Mutating a nanobody against a SiaC family protein

The target is a SiaC family regulatory phosphoprotein domain-containing protein from the Bacteroidota/Chlorobiota group.

Target sequence: MYPEPIIIEPASKTPEIIFDKENNIFQIRGRSITENAFEYYEPVKYWLTEYLKNPNKQTKLVLNFDYLNSSSLIQISHIIALLEKSFKKGANILLVWQYEEGDELIENTGIELNLISHIPFVTEIFKNEDFEKFDFDF

Starting nanobody, numbered sequentially along the chain: QVQLVESGGGLVQAGGSLRLSCAASGITHILDIMAWYRQDPGKQRALVARIEASGDAVYDDSVKGRFTISRDNAKNTVHLQMNSLKPEDTAVYYCNALSARLLEWYWGQGTQVTVSS

Here is the predicted structure of the unmutated complex.
Amino acid sequence: MYPEPIIIEPASKTPEIIFDKENNIFQIRGRSITENAFEYYEPVKYWLTEYLKNPNKQTKLVLNFDYLNSSSLIQISHIIALLEKSFKKGANILLVWQYEEGDELIENTGIELNLISHIPFVTEIFKNEDFEKFDFDF
Amino acid sequence: QVQLVESGGGLVQAGGSLRLSCAASGITHILDIMAWYRQDPGKQRALVARIEASGDAVYDDSVKGRFTISRDNAKNTVHLQMNSLKPEDTAVYYCNALSARLLEWYWGQGTQVTVSS
Repeated sequence: MYPEPIIIEPASKTPEIIFDKENNIFQIRGRSITENAFEYYEPVKYWLTEYLKNPNKQTKLVLNFDYLNSSSLIQISHIIALLEKSFKKGANILLVWQYEEGDELIENTGIELNLISHIPFVTEIFKNEDFEKFDFDF
Repeated sequence: QVQLVESGGGLVQAGGSLRLSCAASGITHILDIMAWYRQDPGKQRALVARIEASGDAVYDDSVKGRFTISRDNAKNTVHLQMNSLKPEDTAVYYCNALSARLLEWYWGQGTQVTVSS
């Protein structure tokens, strides 16, 4: 099914990305602190541009960051702008911004993006299954 | 279980009018967005009109000035008043709604509108 799924494994400075039209999964999760955010996100934005030519009946994009540097935030805002264009043309789009309870920086980033967004946009507390702590030290 | 049920479709002469209605059941909170889409045979569903709980509405350019969307938030009901109908308005019309609280969309089964010349 075109476009073919884009699946990017998480790395130390870059998030996991799963964009899969056939299964209707659209998510970016983890940390995005790469200095080369433009180059990292360019193929993701290209994929999305192709998908939005013939989007599914509904599209829910889940954004779940634990860190987001300023260059990555710019790229996320470009992704939101692509979705907004498609929404104005009639695509059925919802953006879900997840943040961990107490992460005021990520929470506030989502609030600010929501204020300038013209698509349906929900911020919600993320209950991380990894709350069962793997961190044994400081 | 949330259900959307459309009514008001049918056959009408060009230049005539129809009023579509859609009622949501199985939900107790106000739906954030209610909308009408239409689908021609062999094509994708296309937005006709969308209305937010605030009453703010958006229309496809092809129907502006002819169609009016309205909603009753207490009943979670949306209506589409279609005036000055043209043969190209012939389609299956689908009700659509978003619950942001539940992160879910709902779709009706569709109602046929046929505009004869």

All structures and binding outcomes here are predictions from a modelled interface, not measurements.

Q: What happens when the nanobody's CDR3 takes the mutation Trp105 to Tyr?

A: By the model, this design is far less likely to bind than the starting template. Trp105 lies against the target's Gln58, Thr59, Lys60, Asn92, Ile93 and Leu94, and hydrogen bonds to Asn92. The mutant has no reliable placement on the target, perhaps because tyrosine's smaller ring cannot span that patch.

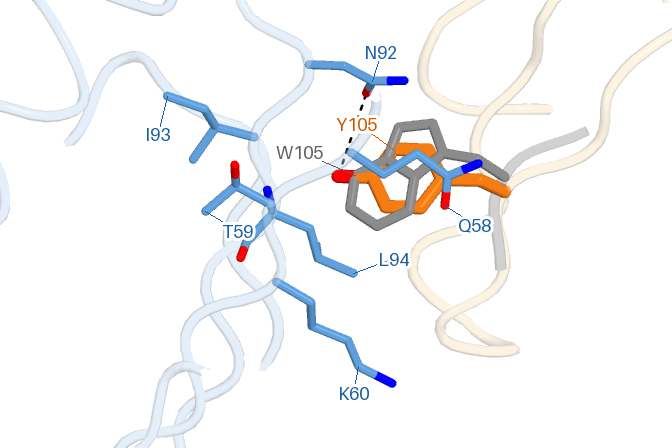
Trp105 to Tyr, with the old side chain gray, the new one orange, and target residues Gln58 through Lys60 and Asn92 through Leu94 blue. In every panel, a dashed line is a polar contact in that particular model; only those that persist from model to model count as bonds in the text.

Q: How do Asn96 to Arg and Ala100 to Ser, both in CDR3, fare?

A: Predicted binding becomes far less likely. In the template, Asn96 hydrogen bonds to the target's Asn92, while Ala100 only grazes its Val122. A long, charged arginine may not fit where the short amide did, but the new pose is uncertain and neither mutation is isolated.

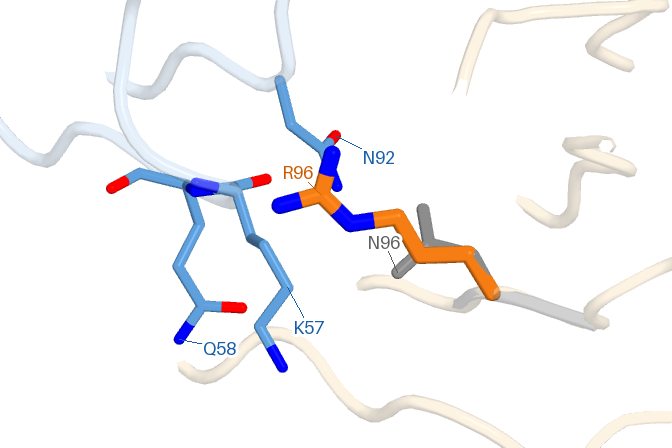
Asn96 to Arg, overlaid on the template's pose near target Lys57, Gln58 and Asn92.

Q: What about Arg50 to Met in CDR2, with Ala100 to Ile?

A: The model finds this pair much less likely to bind. Arg50 rests against the target's Phe87 and hydrogen bonds to its backbone. Methionine is also long but cannot donate that bond, a possible reason no convincing complex forms, though Ile100 may contribute.

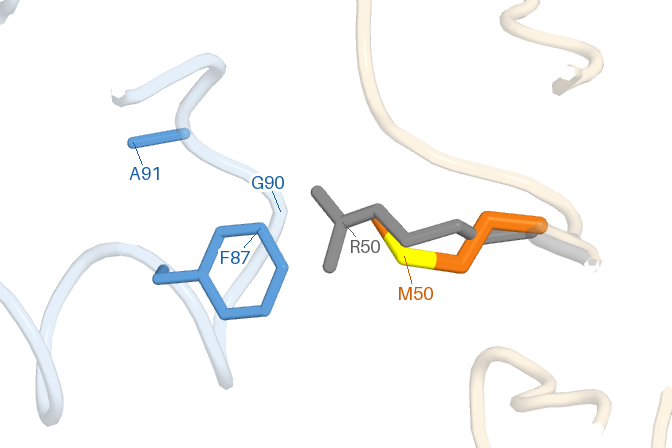
Arg50 to Met, overlaid on the template's pose near target Phe87, Gly90 and Ala91.

Q: And Arg50 to Tyr with Leu98 to Val in CDR3?

A: Binding is far less likely in the model, with no dependable pose. The template's Leu98 touches the target's Leu94 and Pro120. Valine may fall short of these nonpolar partners, and a rigid tyrosine may miss arginine's bond to target Phe87.

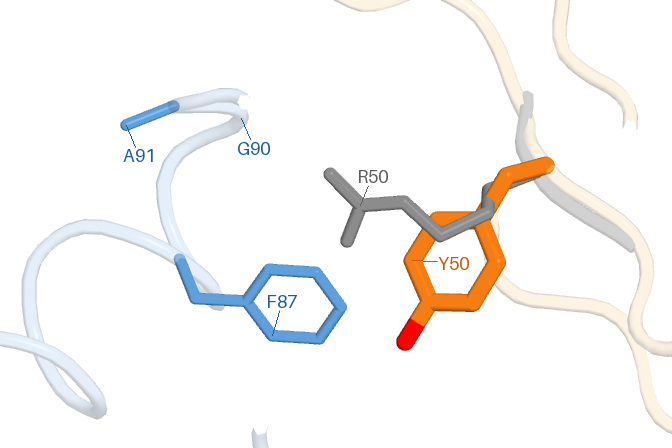
Arg50 to Tyr, superimposed on the template's pose beside target Phe87, Gly90 and Ala91.

Q: What does Trp105 to Gln do?

A: It leaves the design far less likely to bind, by the model. Glutamine can donate a hydrogen bond, as tryptophan does to target Asn92, yet no clear pose emerges. This suggests that a donor needs the broad ring too.

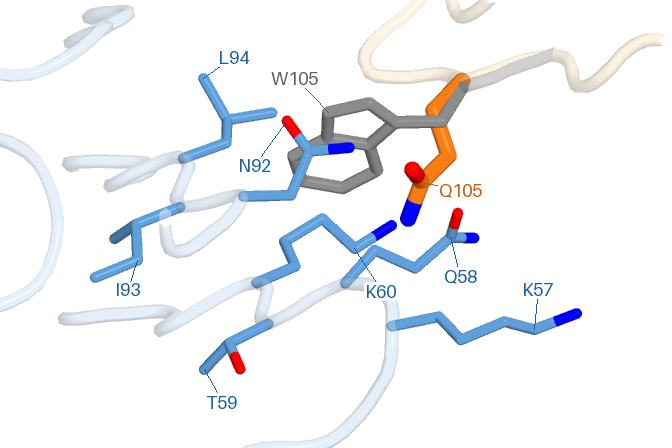
Trp105 to Gln, overlaid on the template's pose near target Gln58, Lys60, Asn92 and Leu94.

Q: How does Trp105 to Phe compare with the template?

A: It is predicted to be much less likely to bind, and its placement is unresolved. Phenylalanine is aromatic but smaller, and it lacks a ring NH for target Asn92. Aromatic character alone appears insufficient.

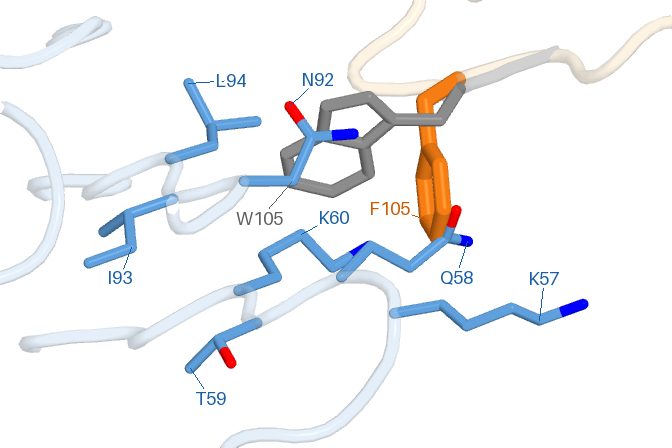
Trp105 to Phe, superimposed on the template's pose beside target Gln58, Lys60, Asn92 and Leu94.

Q: What follows from Leu31 to Pro in CDR1 and Val58 to Thr in CDR2?

A: The modelled chance of binding drops sharply. Neither nanobody residue keeps contact with the target in the template, and the mutant has no trustworthy pose, so contacts do not explain the loss.

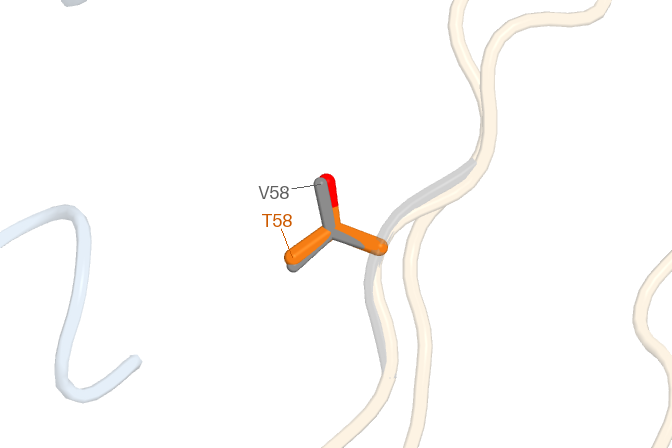
The nanobody's Val58 to Thr, overlaid on the template's pose, with no target residue close enough to draw.

Q: What about Trp105 to Ser?

A: This design is far less likely to bind, according to the model. Serine removes most of the side chain that covered the target around Lys60 and Leu94, which probably explains why no firm pose is found.

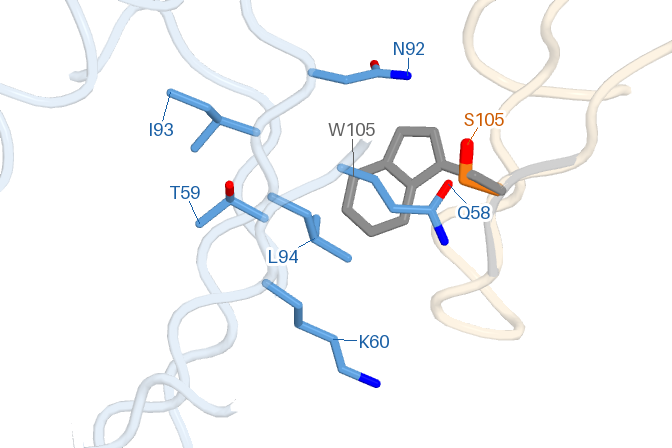
Trp105 to Ser, overlaid on the template's pose near target Gln58, Lys60, Asn92 and Leu94.

Q: How does CDR3 respond to Leu103 to Phe with Trp105 to Leu?

A: The model rates binding far less likely and cannot place the nanobody reliably. The template's Leu103 sits against the target's Leu94 and Val122. Phenylalanine might crowd that spot, although losing Trp105 could be enough by itself.

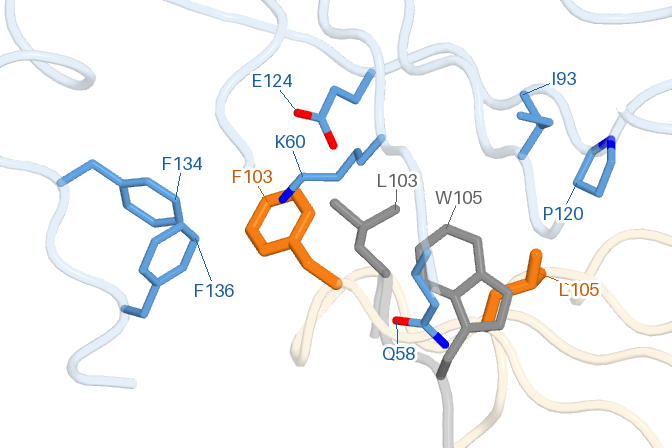
Trp105 to Leu and Leu103 to Phe, with target residues including Gln58, Lys60, Ile93 and Pro120.

Q: What comes of Arg50 to Gly with Ala100 to Leu?

A: A design much less likely to bind, by the model, with an uncertain pose. Glycine has no side chain to replace arginine's packing and hydrogen bond at target Phe87. Any effect of Leu100 cannot be separated out.

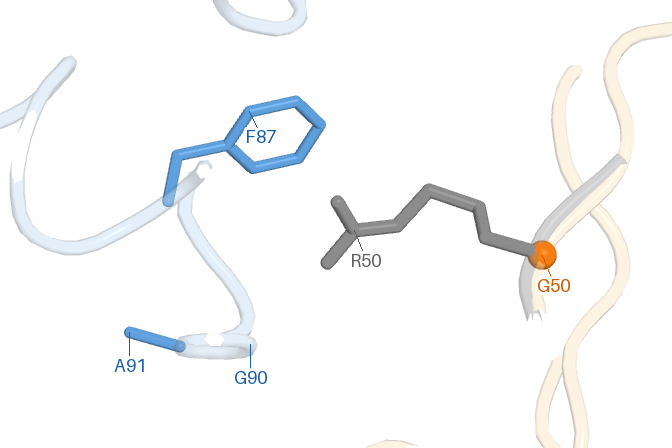
Arg50 to Gly, overlaid on the template's pose near target Phe87, Gly90 and Ala91.

Q: And Ile33 to Arg in CDR1, with Arg50 to Gln?

A: Predicted binding is far less likely, and no clear complex emerges. Ile33 meets the target's Pro120, a nonpolar ring that may suit a charged group poorly. Glutamine may also be too short to reach the backbone of target Phe87.

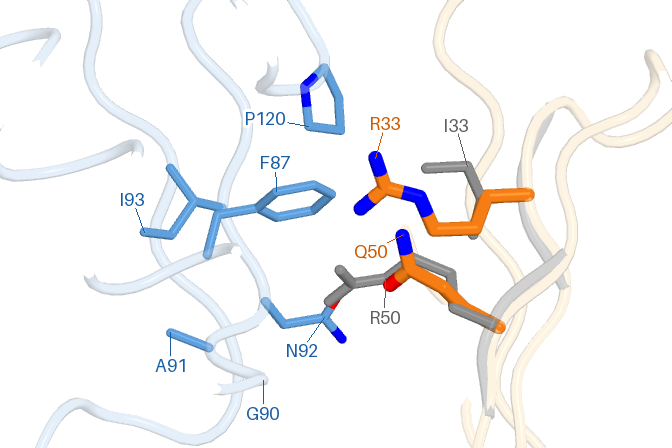
Ile33 to Arg and Arg50 to Gln, overlaid on the template's pose near target Phe87, Asn92 and Pro120.

Q: What does Leu103 to Ala do?

A: It makes the design far more likely to bind, by the model, and this becomes the template. Leucine's contacts with the target's Leu94 and Val122 give way to a hydrogen bond from the Ala103 backbone to target Lys60. The smaller side chain plausibly lets the loop settle where its main chain can make that bond.

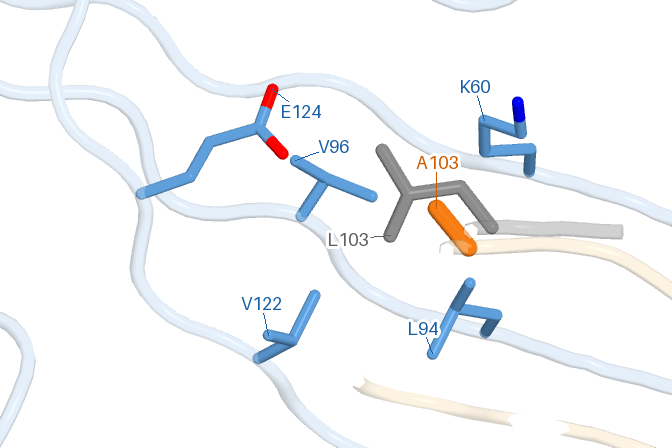
Leu103 to Ala, with target Lys60, Leu94, Val96, Val122 and Glu124.

Q: How do Asn96 to Ser and Trp105 to Leu fare on this template?

A: Together they make binding much less likely in the model, leaving no dependable pose. Both original residues hydrogen bond to target Asn92. Leucine's side chain cannot, and serine may not reach, so the pair could leave that residue without its partners.

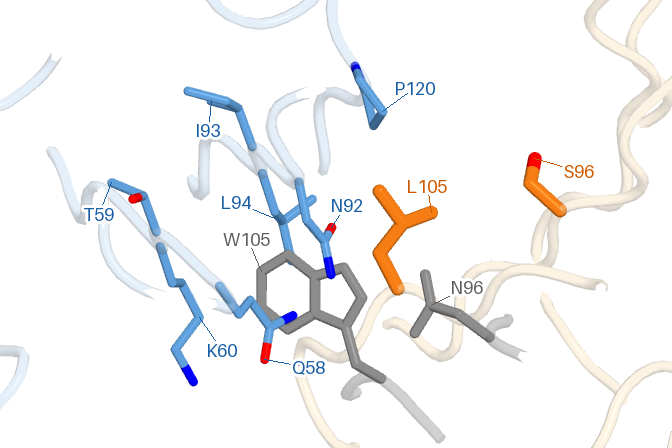
Trp105 to Leu and Asn96 to Ser, with target residues including Lys60, Asn92 and Leu94.

Q: What about Leu31 to Pro with Ala100 to Thr?

A: The model finds this design more likely to bind, and both mutations join the template. Ala100 only brushed the target's Leu94 and Val122, whereas the larger threonine lies against its Pro120, Phe121 and Val122. The nanobody's framework Tyr37 also gains contact with target Asn92. Pro31, like the leucine before it, makes no lasting contact. Added packing may explain the gain, but proline could also help by shaping CDR1.

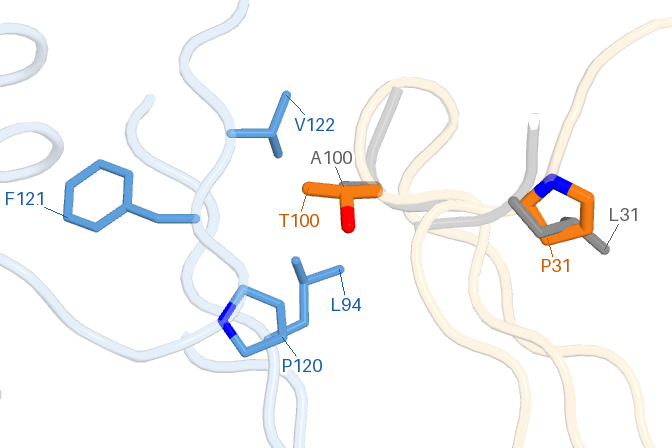
Ala100 to Thr and Leu31 to Pro, with target Leu94, Pro120, Phe121 and Val122.

Q: What follows from His29 to Gly in CDR1 and Thr100 to Lys?

A: Binding becomes more likely, by the model, and the template takes both. Neither residue at position 29 steadily touches the target, and Lys100 keeps threonine's contact with target Pro120 while losing Phe121 and Val122. The contacts do not account for the gain.

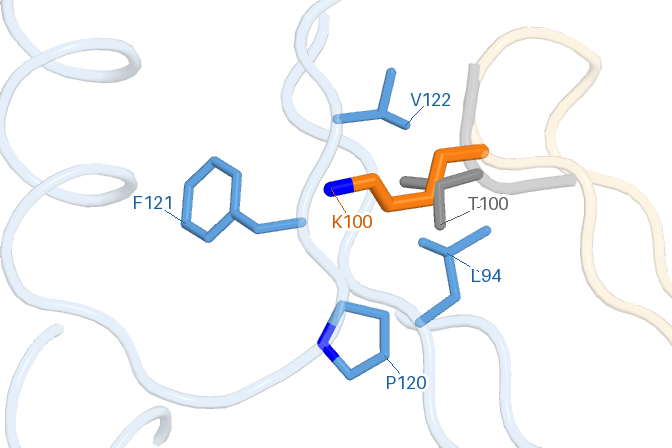
Thr100 to Lys, with target Leu94, Pro120, Phe121 and Val122.

Q: How do Leu98 to Met and Ala103 to Tyr fare?

A: The design is predicted to be far less likely to bind, with its placement unresolved. In the template, Leu98 touches target Pro120 and the Ala103 backbone bonds to target Lys60. A bulky tyrosine may push that backbone away, though methionine could also fit poorly.

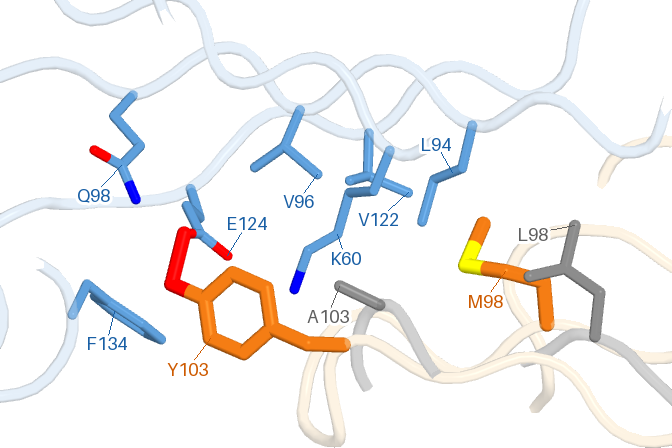
Ala103 to Tyr and Leu98 to Met, with target residues including Lys60, Leu94 and Val122.

Q: What happens with Lys100 to Ser and Trp105 to His?

A: By the model, binding is far less likely, and no reliable pose appears. Histidine offers a ring NH but much less surface than tryptophan for the target patch around Asn92. Serine may also lose lysine's contact with target Pro120.

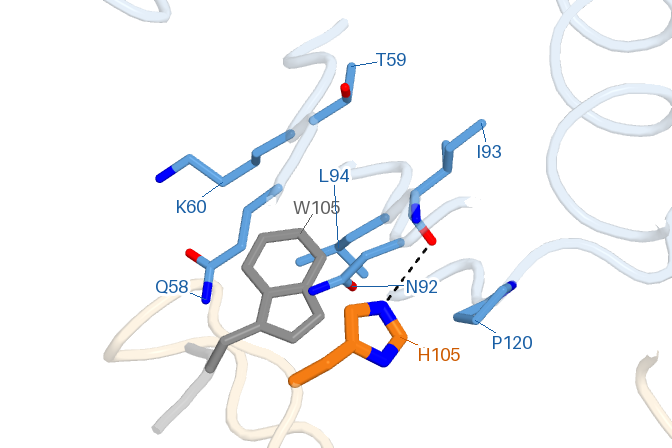
Trp105 to His, with target residues including Gln58, Lys60, Asn92 and Leu94.

Q: Which design is best overall?

A: The one carrying His29 to Gly, Leu31 to Pro, Ala100 to Lys and Leu103 to Ala. Its interface is confidently modelled, and it is predicted to be far more likely to bind than the starting nanobody.

Final sequence: QVQLVESGGGLVQAGGSLRLSCAASGITGIPDIMAWYRQDPGKQRALVARIEASGDAVYDDSVKGRFTISRDNAKNTVHLQMNSLKPEDTAVYYCNALSKRLAEWYWGQGTQVTVSS

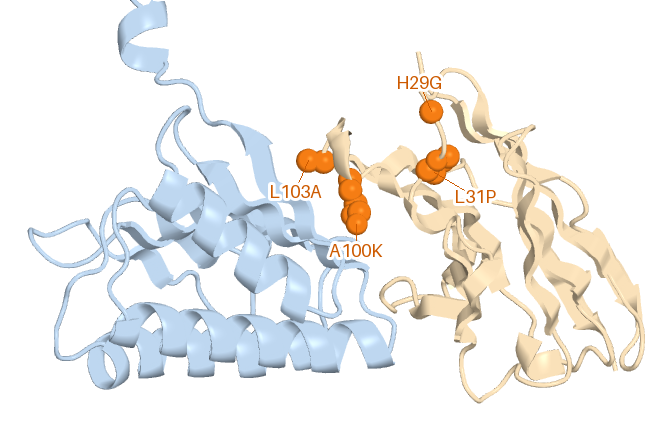
The whole final complex, with the target pale blue, the nanobody pale orange and side chains that differ from the start as orange spheres.

Q: What does this target want from a binder?

A: The predictions favor tryptophan at nanobody position 105, where a broad ring covers the target strands around Lys60 and Leu94 and hydrogen bonds to Asn92. They also favor a small residue at 103, with its backbone bonded to target Lys60.

Less certainly, since they were changed only in pairs, the predictions favor the long donor Arg50 for the backbone of target Phe87, the short amide Asn96 for target Asn92, and the nonpolar Leu98 for target Pro120. Position 100 accepts threonine or lysine beside that proline. The untested framework completes the interface: Tyr37 and Leu47 meet target Gly90, Trp107 bonds to target Gln58, and Arg45 lies against target Lys57 despite their like charges.

By the model, the changes to avoid are replacing Trp105, even with another aromatic, and probably adding bulk at 103 or giving up the hydrogen bonds of Arg50 and Asn96.